# Tuning a helical minibinder against a Phytophthora BRCT domain

The target is a BRCT domain-containing protein from Phytophthora, and the sequence used may be just one domain of it.

Target sequence: MLFADFCFHVIGEFLPPMPPITELNTLICMGGGELIAFMDEIPEEMHKRENRTRKLIIVSDKINPIALRQLTRQLKAQPQVNAVSSAIIVNYLWVINSISEAKLRELP

Starting binder, 76 residues: SEGEREEARERIRIRAAKLEFVERLREMEERLEEEGDEGRELRRKIKRMRKRAERELKRDWDMIRRDLMEFLLELQ

Predicted structure:
Amino acid sequence: MLFADFCFHVIGEFLPPMPPITELNTLICMGGGELIAFMDEIPEEMHKRENRTRKLIIVSDKINPIALRQLTRQLKAQPQVNAVSSAIIVNYLWVINSISEAKLRELP
Amino acid sequence: SEGEREEARERIRIRAAKLEFVERLREMEERLEEEGDEGRELRRKIKRMRKRAERELKRDWDMIRRDLMEFLLELQ
């Protein structure tokens, strides 16, 4: 499965014309990804045995690289994310483009 | 068919480019707002262009979502 090695948390407003979070979550699940619905669940979910080898991807609605870097700094300062050394932050186009190419796009 | 898949990839590529274009237009509008009266007419033209692109993106989402779901089903 395309996303089998990852747990995902989706963060942002996702205002139109962006896809609604519920629809993005559906696509992630169809690709074999494991969803973490709430940020405060991240430490517990990432420590579960079934997720031990998985990395965390946080998916943002920020396309602007400067805004995404600012969000990344803010998220990695959060205790819930700081506890996970493998956290990777991407914009939602990474998800869409990985699906259309049937291959994981490059991770930052 | 392979031809249909390539058309779907092209639609998704165009969508991604249009989303980035909308973001660039929004940034230009913000900069022009800081210019006050001298940037007002250009800002208004850019806003119209951005709103049109946003309407097209919103209209097209159902088709793009189906394209994405088809790709995922074929991976299973």

The binder lays two helices against the target. Along helix 1, Arg9 and Ile12 meet target Ser100, Arg15 hydrogen-bonds to the backbone of target Pro17, and Leu19 and Glu27 reach target Tyr92 and Asn64. Helix 2 runs from target Pro17, past target Glu23, onto a hydrophobic patch formed by the target's Leu27, Met30, Ile96 and Ile99.

All structures and effects described here come from computational predictions assessed at the interface, not from measurements. Each variant is built on and compared with the best design so far, called the reference, and every change is in the binder.

## 1. Phe71Trp + Leu75Trp

Near the end of helix 2, Phe71 rests on target Ile99 and Ser100, and Leu75 on target Leu2 and Ala102. Making both tryptophan is predicted to be strongly deleterious. The variant has no reliable placement on the target, perhaps because two indole rings a turn apart need more room than this surface offers.

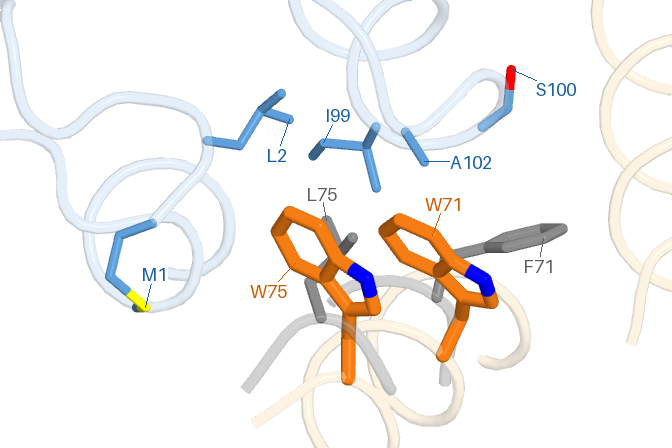
Phe71Trp + Leu75Trp near target Leu2, Ile99, Ser100 and Ala102, with old side chains gray, new ones orange and target residues blue. Dashes in these pictures mark polar contacts in a single prediction; some don't hold up in repeat predictions, and the text doesn't count them.

## 2. Glu23His + Leu68Arg + Phe71Trp

The binder's Glu23 grazes target Asn64, Leu68 sits on target Leu27, Ile96 and Ile99, and Phe71 lies alongside. The predicted effect is strongly negative, and the docking becomes uncertain. Arginine's charge on a hydrophobic patch is an obvious suspect, though Phe71Trp could also contribute.

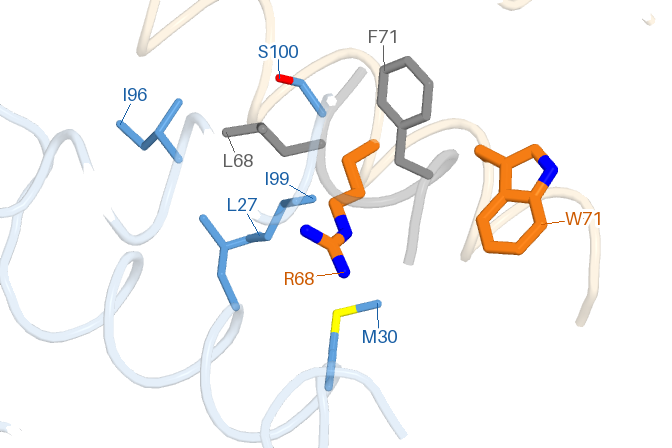
Leu68Arg + Phe71Trp laid onto the reference pose, near target Leu27, Ile96 and Ile99.

## 3. Glu23Asp + Glu27Gln

Both helix 1 glutamates face target Asn64: Glu23 brushes it and Glu27 hydrogen-bonds to it. Shortening the first and neutralizing the second is predicted to be beneficial. Asp23 still brushes Asn64 and Gln27 keeps the hydrogen bond, so the contacts do not explain the gain. Both changes enter the reference.

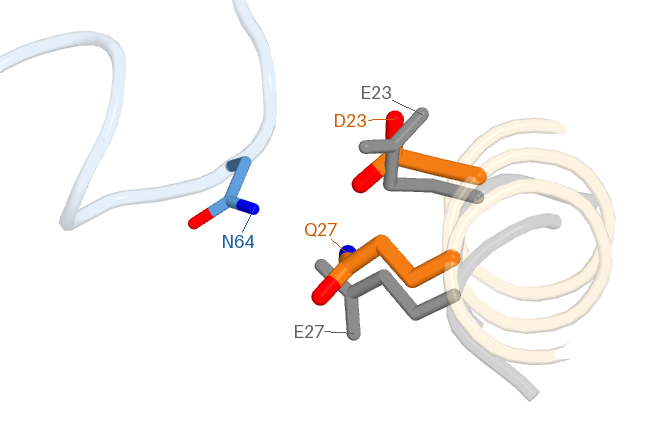
Glu23Asp + Glu27Gln beside target Asn64.

## 4. Arg9Phe + Arg13Ile + Phe71Leu

Arg9 leans on target Ser100 and hydrogen-bonds to its backbone, Arg13 has no stable partner, and Phe71 covers target Ile99 and Ser100. Together the changes have a strongly negative predicted effect, leaving no dependable pose. Phenylalanine cannot donate arginine's hydrogen bond and leucine offers less surface than a ring, so both helices may loosen around Ser100.

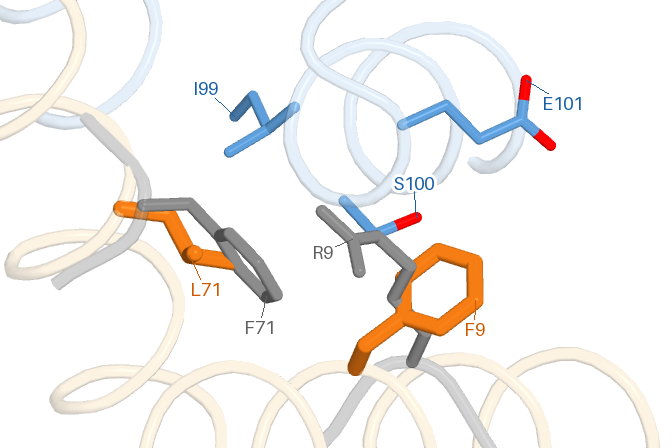
Arg9Phe + Phe71Leu near target Ile99, Ser100 and Glu101.

## 5. Phe71Tyr + Leu72Arg + Gln76Ser

Next to Phe71 and its contact with target Ile99, Leu72 nestles against target Leu27, Met30 and Ile99. The terminal Gln76 only skims target Met1 and Met30. This variant is predicted to be highly deleterious and cannot be placed with confidence. A hydroxyl and a charge probably suit this nonpolar surface poorly.

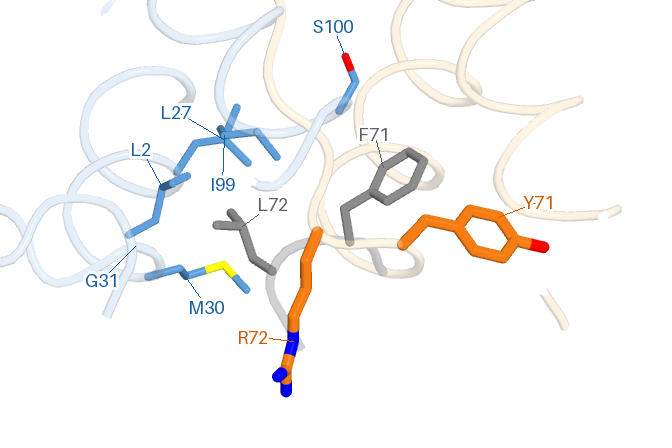
Phe71Tyr + Leu72Arg laid onto the reference pose, near target Leu27, Met30, Ile99 and Ser100.

## 6. Asp23Glu + Leu57Ile

Asp23, lightly touching target Asn64, reverts to glutamate, while Leu57, lying against target Pro17, becomes isoleucine. The predicted effect is strongly negative. The binder's Glu23 now packs against target Ile63 and Asn64, and Ile57 keeps Pro17, but binder Ala16 loses target Leu93. The longer acid may nudge helix 1 away, although isoleucine's branching could equally be responsible.

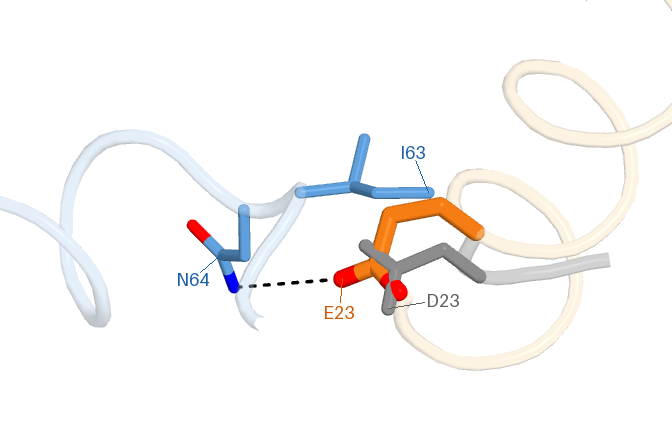
Asp23Glu beside target Ile63 and Asn64.

## 7. Ile12Leu + Leu73Lys

Ile12 contacts target Ser100, and Leu73 target Met30. Replacing them is predicted to be very deleterious. Leu12 moves to target Ile96, while Lys73 stays on Met30. Binder Arg5 gains a hydrogen bond to the Ser100 backbone, and Trp61 reaches target Leu27 and Ile96. However, Ala16, Leu19 and Gln27 lose target Leu93, Tyr92 and Asn64, respectively, suggesting that helix 1 has slipped.

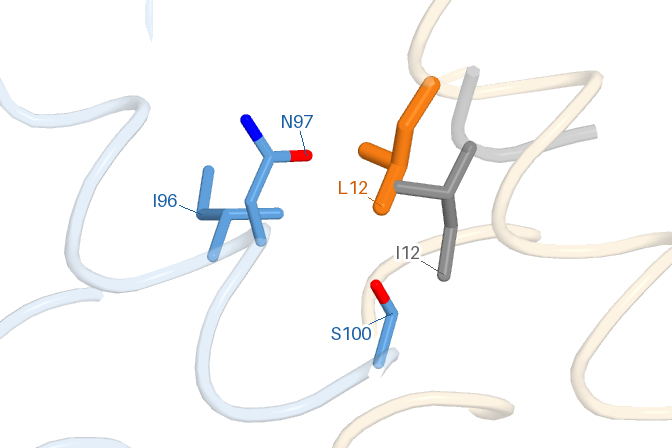
Ile12Leu near target Ile96, Asn97 and Ser100.

## 8. Arg9Asn + Trp61His

Arg9 holds the backbone of target Ser100, while Trp61 lies on target Pro19 and hydrogen-bonds to target Glu23. Here the predicted effect is strongly negative. The binder adopts a different pose, in which neither new residue keeps a steady contact. The smaller side chains probably fall short of the original partners.

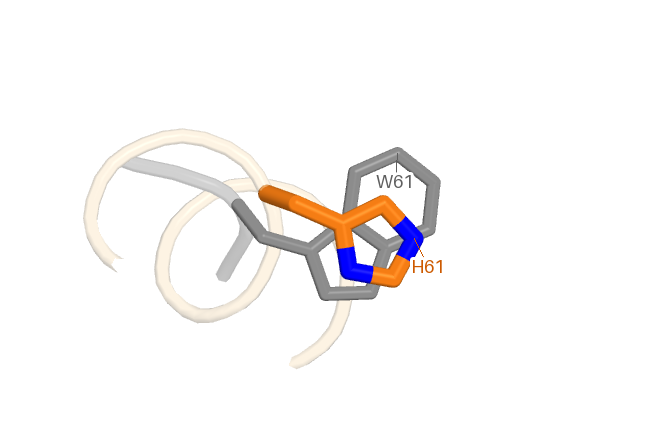
Trp61His, with the reference binder laid onto the variant's pose and no target residue close enough to draw.

## 9. Leu57Ile + Arg65His + Gln76Trp

Leu57 sits on target Pro17, Arg65 forms a salt bridge with target Glu23, and Gln76 grazes target Met1 and Met30. The combination is predicted to be strongly deleterious. Ile57 retains Pro17, and His65 touches target Glu23 and Leu27 without a salt bridge. Trp76 finds no stable partner, Phe71 loses target Ile99, and Leu75 loses target Leu2 and Ala102. The cost likely reflects both the missing charge pair and a loosened helix end.

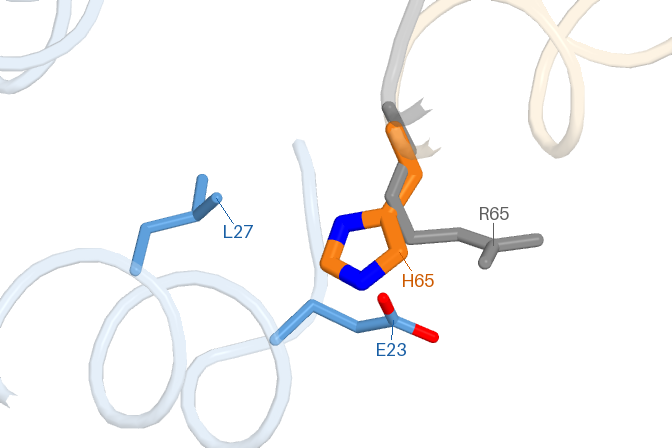
Arg65His beside target Glu23 and Leu27.

## 10. Ala16Trp + Lys58Val + Leu68Thr

Ala16 faces target Leu93, Lys58 just reaches target Pro17, and Leu68 covers target Leu27, Ile96 and Ile99. The predicted effect is severely negative, with no trustworthy docking. Tryptophan may crowd helix 1, while the small, polar threonine would leave the hydrophobic patch poorly covered.

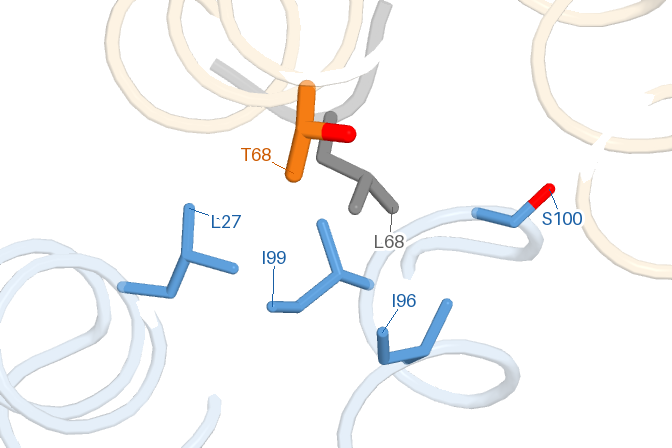
Leu68Thr near target Leu27, Ile96 and Ile99.

## 11. Glu54Met + Leu57Ile + Leu73Trp

Glu54 and Leu57 both lean on target Pro17, and Leu73 on target Met30. These changes are predicted to be strongly deleterious, and the pose is unresolved. Leu57Ile recurs from variants 6 and 9, which casts suspicion on it, but it never appears alone.

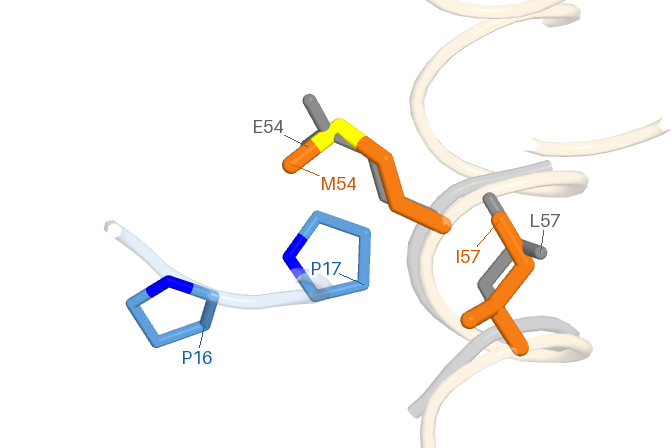
Glu54Met + Leu57Ile beside target Pro16 and Pro17.

## 12. Glu54Met + Leu57Val + Arg65Glu

The same pair at target Pro17 changes along with Arg65, the salt-bridge partner of target Glu23. A strongly negative effect is predicted, with no convincing placement. Glu65 would turn attraction into repulsion, and valine's poor fit to helices may add to the cost.

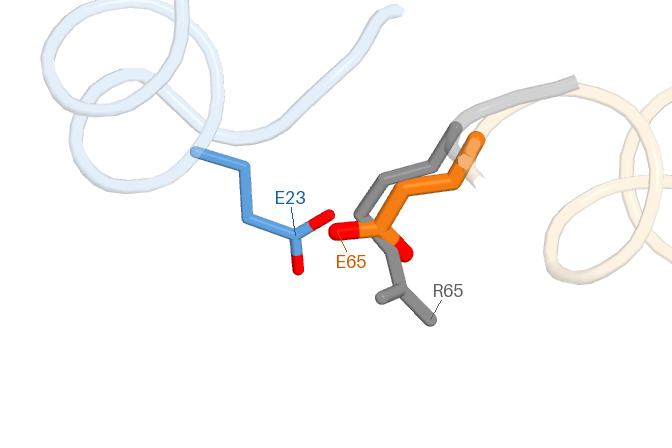
Arg65Glu laid onto the reference pose, beside target Glu23.

## 13. Leu19Met + Leu68Ile + Leu72Gln

Leu19 rests on target Tyr92, while Leu68 and Leu72 share target Leu27 and Ile99. The variant is predicted to be highly deleterious, and its docking is uncertain. Reshaping one leucine and making its neighbor polar plausibly disrupts the hydrophobic patch, so little can be concluded about Met19.

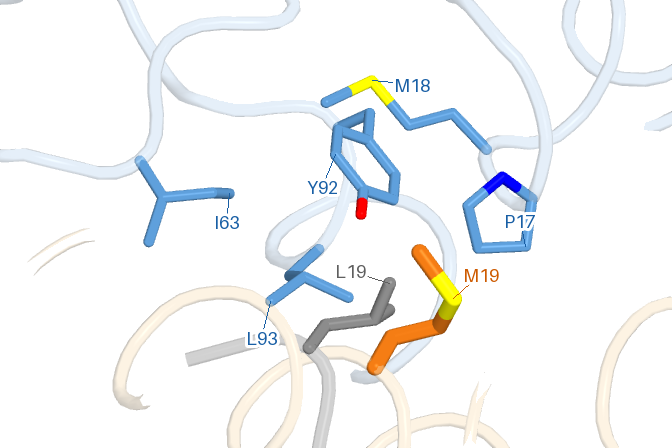
Leu19Met near target Met18, Ile63, Tyr92 and Leu93.

## 14. Asp23Gln + Leu68Trp + Met69Leu

Asp23 skims target Asn64, Leu68 fits against target Leu27, Ile96 and Ile99, and Met69 lies on target Met30. The predicted effect is strongly negative, and no reliable pose emerges. Tryptophan is hydrophobic but may be too large for the space leucine occupies.

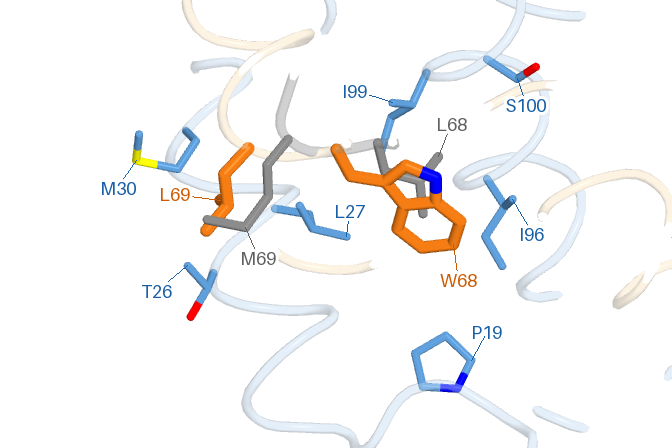
Leu68Trp + Met69Leu near target Leu27, Met30, Ile96 and Ile99.

## 15. Gln27Thr + Leu68Ile

Gln27 hydrogen-bonds to target Asn64, and Leu68 occupies the hydrophobic patch. This pair is predicted to be strongly deleterious. Ile68 keeps target Leu27, Ile96 and Ile99, whereas Thr27 only grazes Asn64. The lost hydrogen bond is the visible difference, though isoleucine may also fit less well against the same partners.

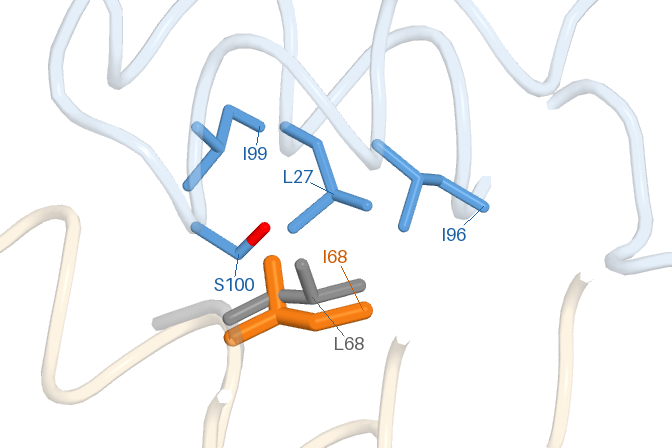
Leu68Ile near target Leu27, Ile96 and Ile99.

## 16. Ala16Gly + Leu75Pro

Ala16 contacts target Leu93, and Leu75 target Leu2 and Ala102. The predicted effect is negative. Gly16 scarcely reaches Leu93 and Pro75 has no steady partner, although Asp23 picks up target Ile63. Both replacements remove nonpolar contact and tend to destabilize helices, which probably accounts for the decline.

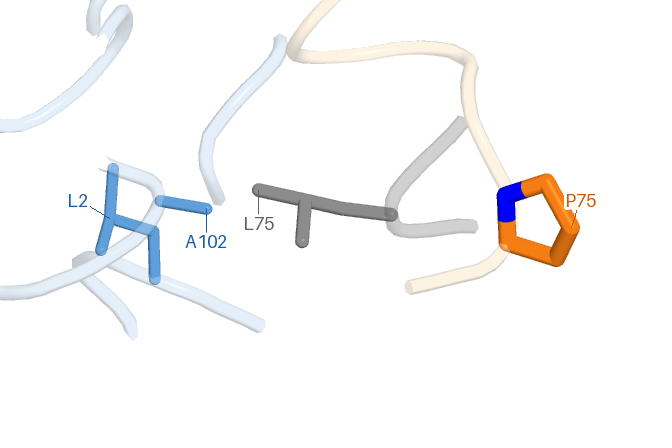
Leu75Pro near target Leu2 and Ala102.

## 17. Arg9Gln + Ala16Leu

Arg9 packs against target Ser100 and bonds to its backbone, while Ala16 touches target Leu93. Changing both is predicted to be neutral, so the reference stands. Gln9 preserves the hydrogen bond, and Leu16 reaches target Ile96 and Asn97, with binder Glu20 taking over Leu93. Asp23 gains target Ile63 and a hydrogen bond to the backbone of target Asn64. These gains may offset the lost arginine packing.

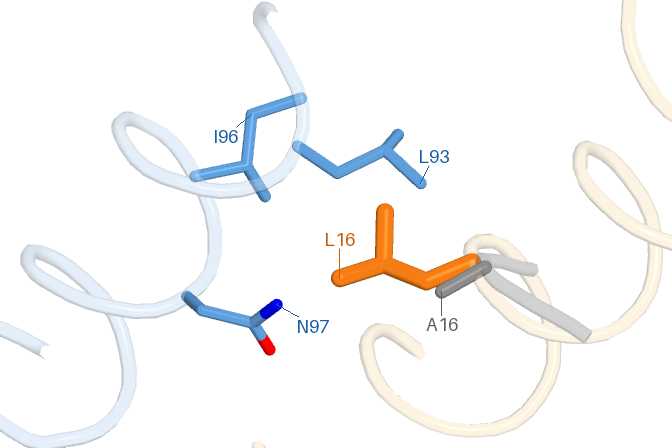
Ala16Leu near target Leu93, Ile96 and Asn97.

## 18. Ala16Val + Leu19Gln + Leu75Met

Ala16 touches target Leu93, Leu19 target Tyr92, and Leu75 target Leu2 and Ala102. The predicted effect is positive, and all three changes are kept. Val16 spans target Leu93 and Ile96. Gln19 settles among target Met18, Ile63, Tyr92 and Leu93 and hydrogen-bonds to Tyr92, while Met75 adds target Ile99 to leucine's contacts.

Arg15 also bonds to Tyr92, and Asp23 gains the same contacts as in variant 17, although Arg9 loses its packing on target Ser100. Modestly fuller packing and new bonds to the tyrosine probably help, but no single change can be credited.

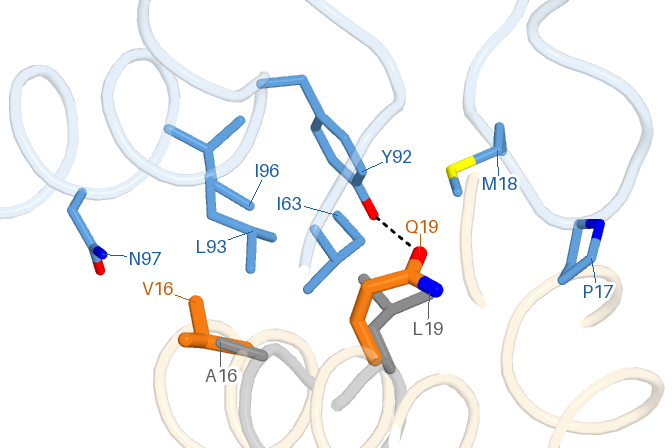
Ala16Val + Leu19Gln near target Met18, Ile63, Tyr92, Leu93 and Ile96.

## The resulting design

The best design is variant 18, carrying Ala16Val + Leu19Gln + Glu23Asp + Glu27Gln + Leu75Met. Its predicted interface is confident and far better than the starting one.

Final sequence: SEGEREEARERIRIRVAKQEFVDRLRQMEERLEEEGDEGRELRRKIKRMRKRAERELKRDWDMIRRDLMEFLLEMQ

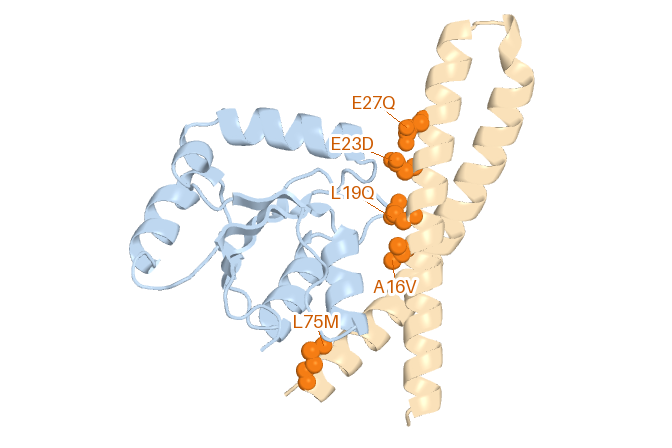
The final complex, with the target pale blue, the binder pale orange and side chains that differ from the start as orange spheres.

## What this target wants

On helix 2, the predictions favor a close-fitting hydrophobic face: Leu68, Met69, Phe71, Leu72 and Leu73 over the target's Leu27, Met30, Ile96 and Ile99, with Met75 reaching target Leu2 and Ala102. They also favor Trp61 and a positive Arg65 at target Glu23, and Leu57 against target Pro17.

On helix 1, they favor a hydrogen-bond donor at position 9 and isoleucine at 12 near target Ser100, and a modest hydrophobic residue at 16 against target Leu93 and Ile96. Polar partners suit the rest: Arg15 and Gln19 for target Tyr92, and Asp23 and Gln27 for target Asn64.

They disfavor charge or tryptophan on the hydrophobic patch, loss of the salt bridge, and glycine or proline at helical contacts. Every variant altering binder position 57, 68, 71 or 72 is predicted to be much worse, even with conservative replacements. Because changes always come in groups, these preferences remain inferences about individual positions.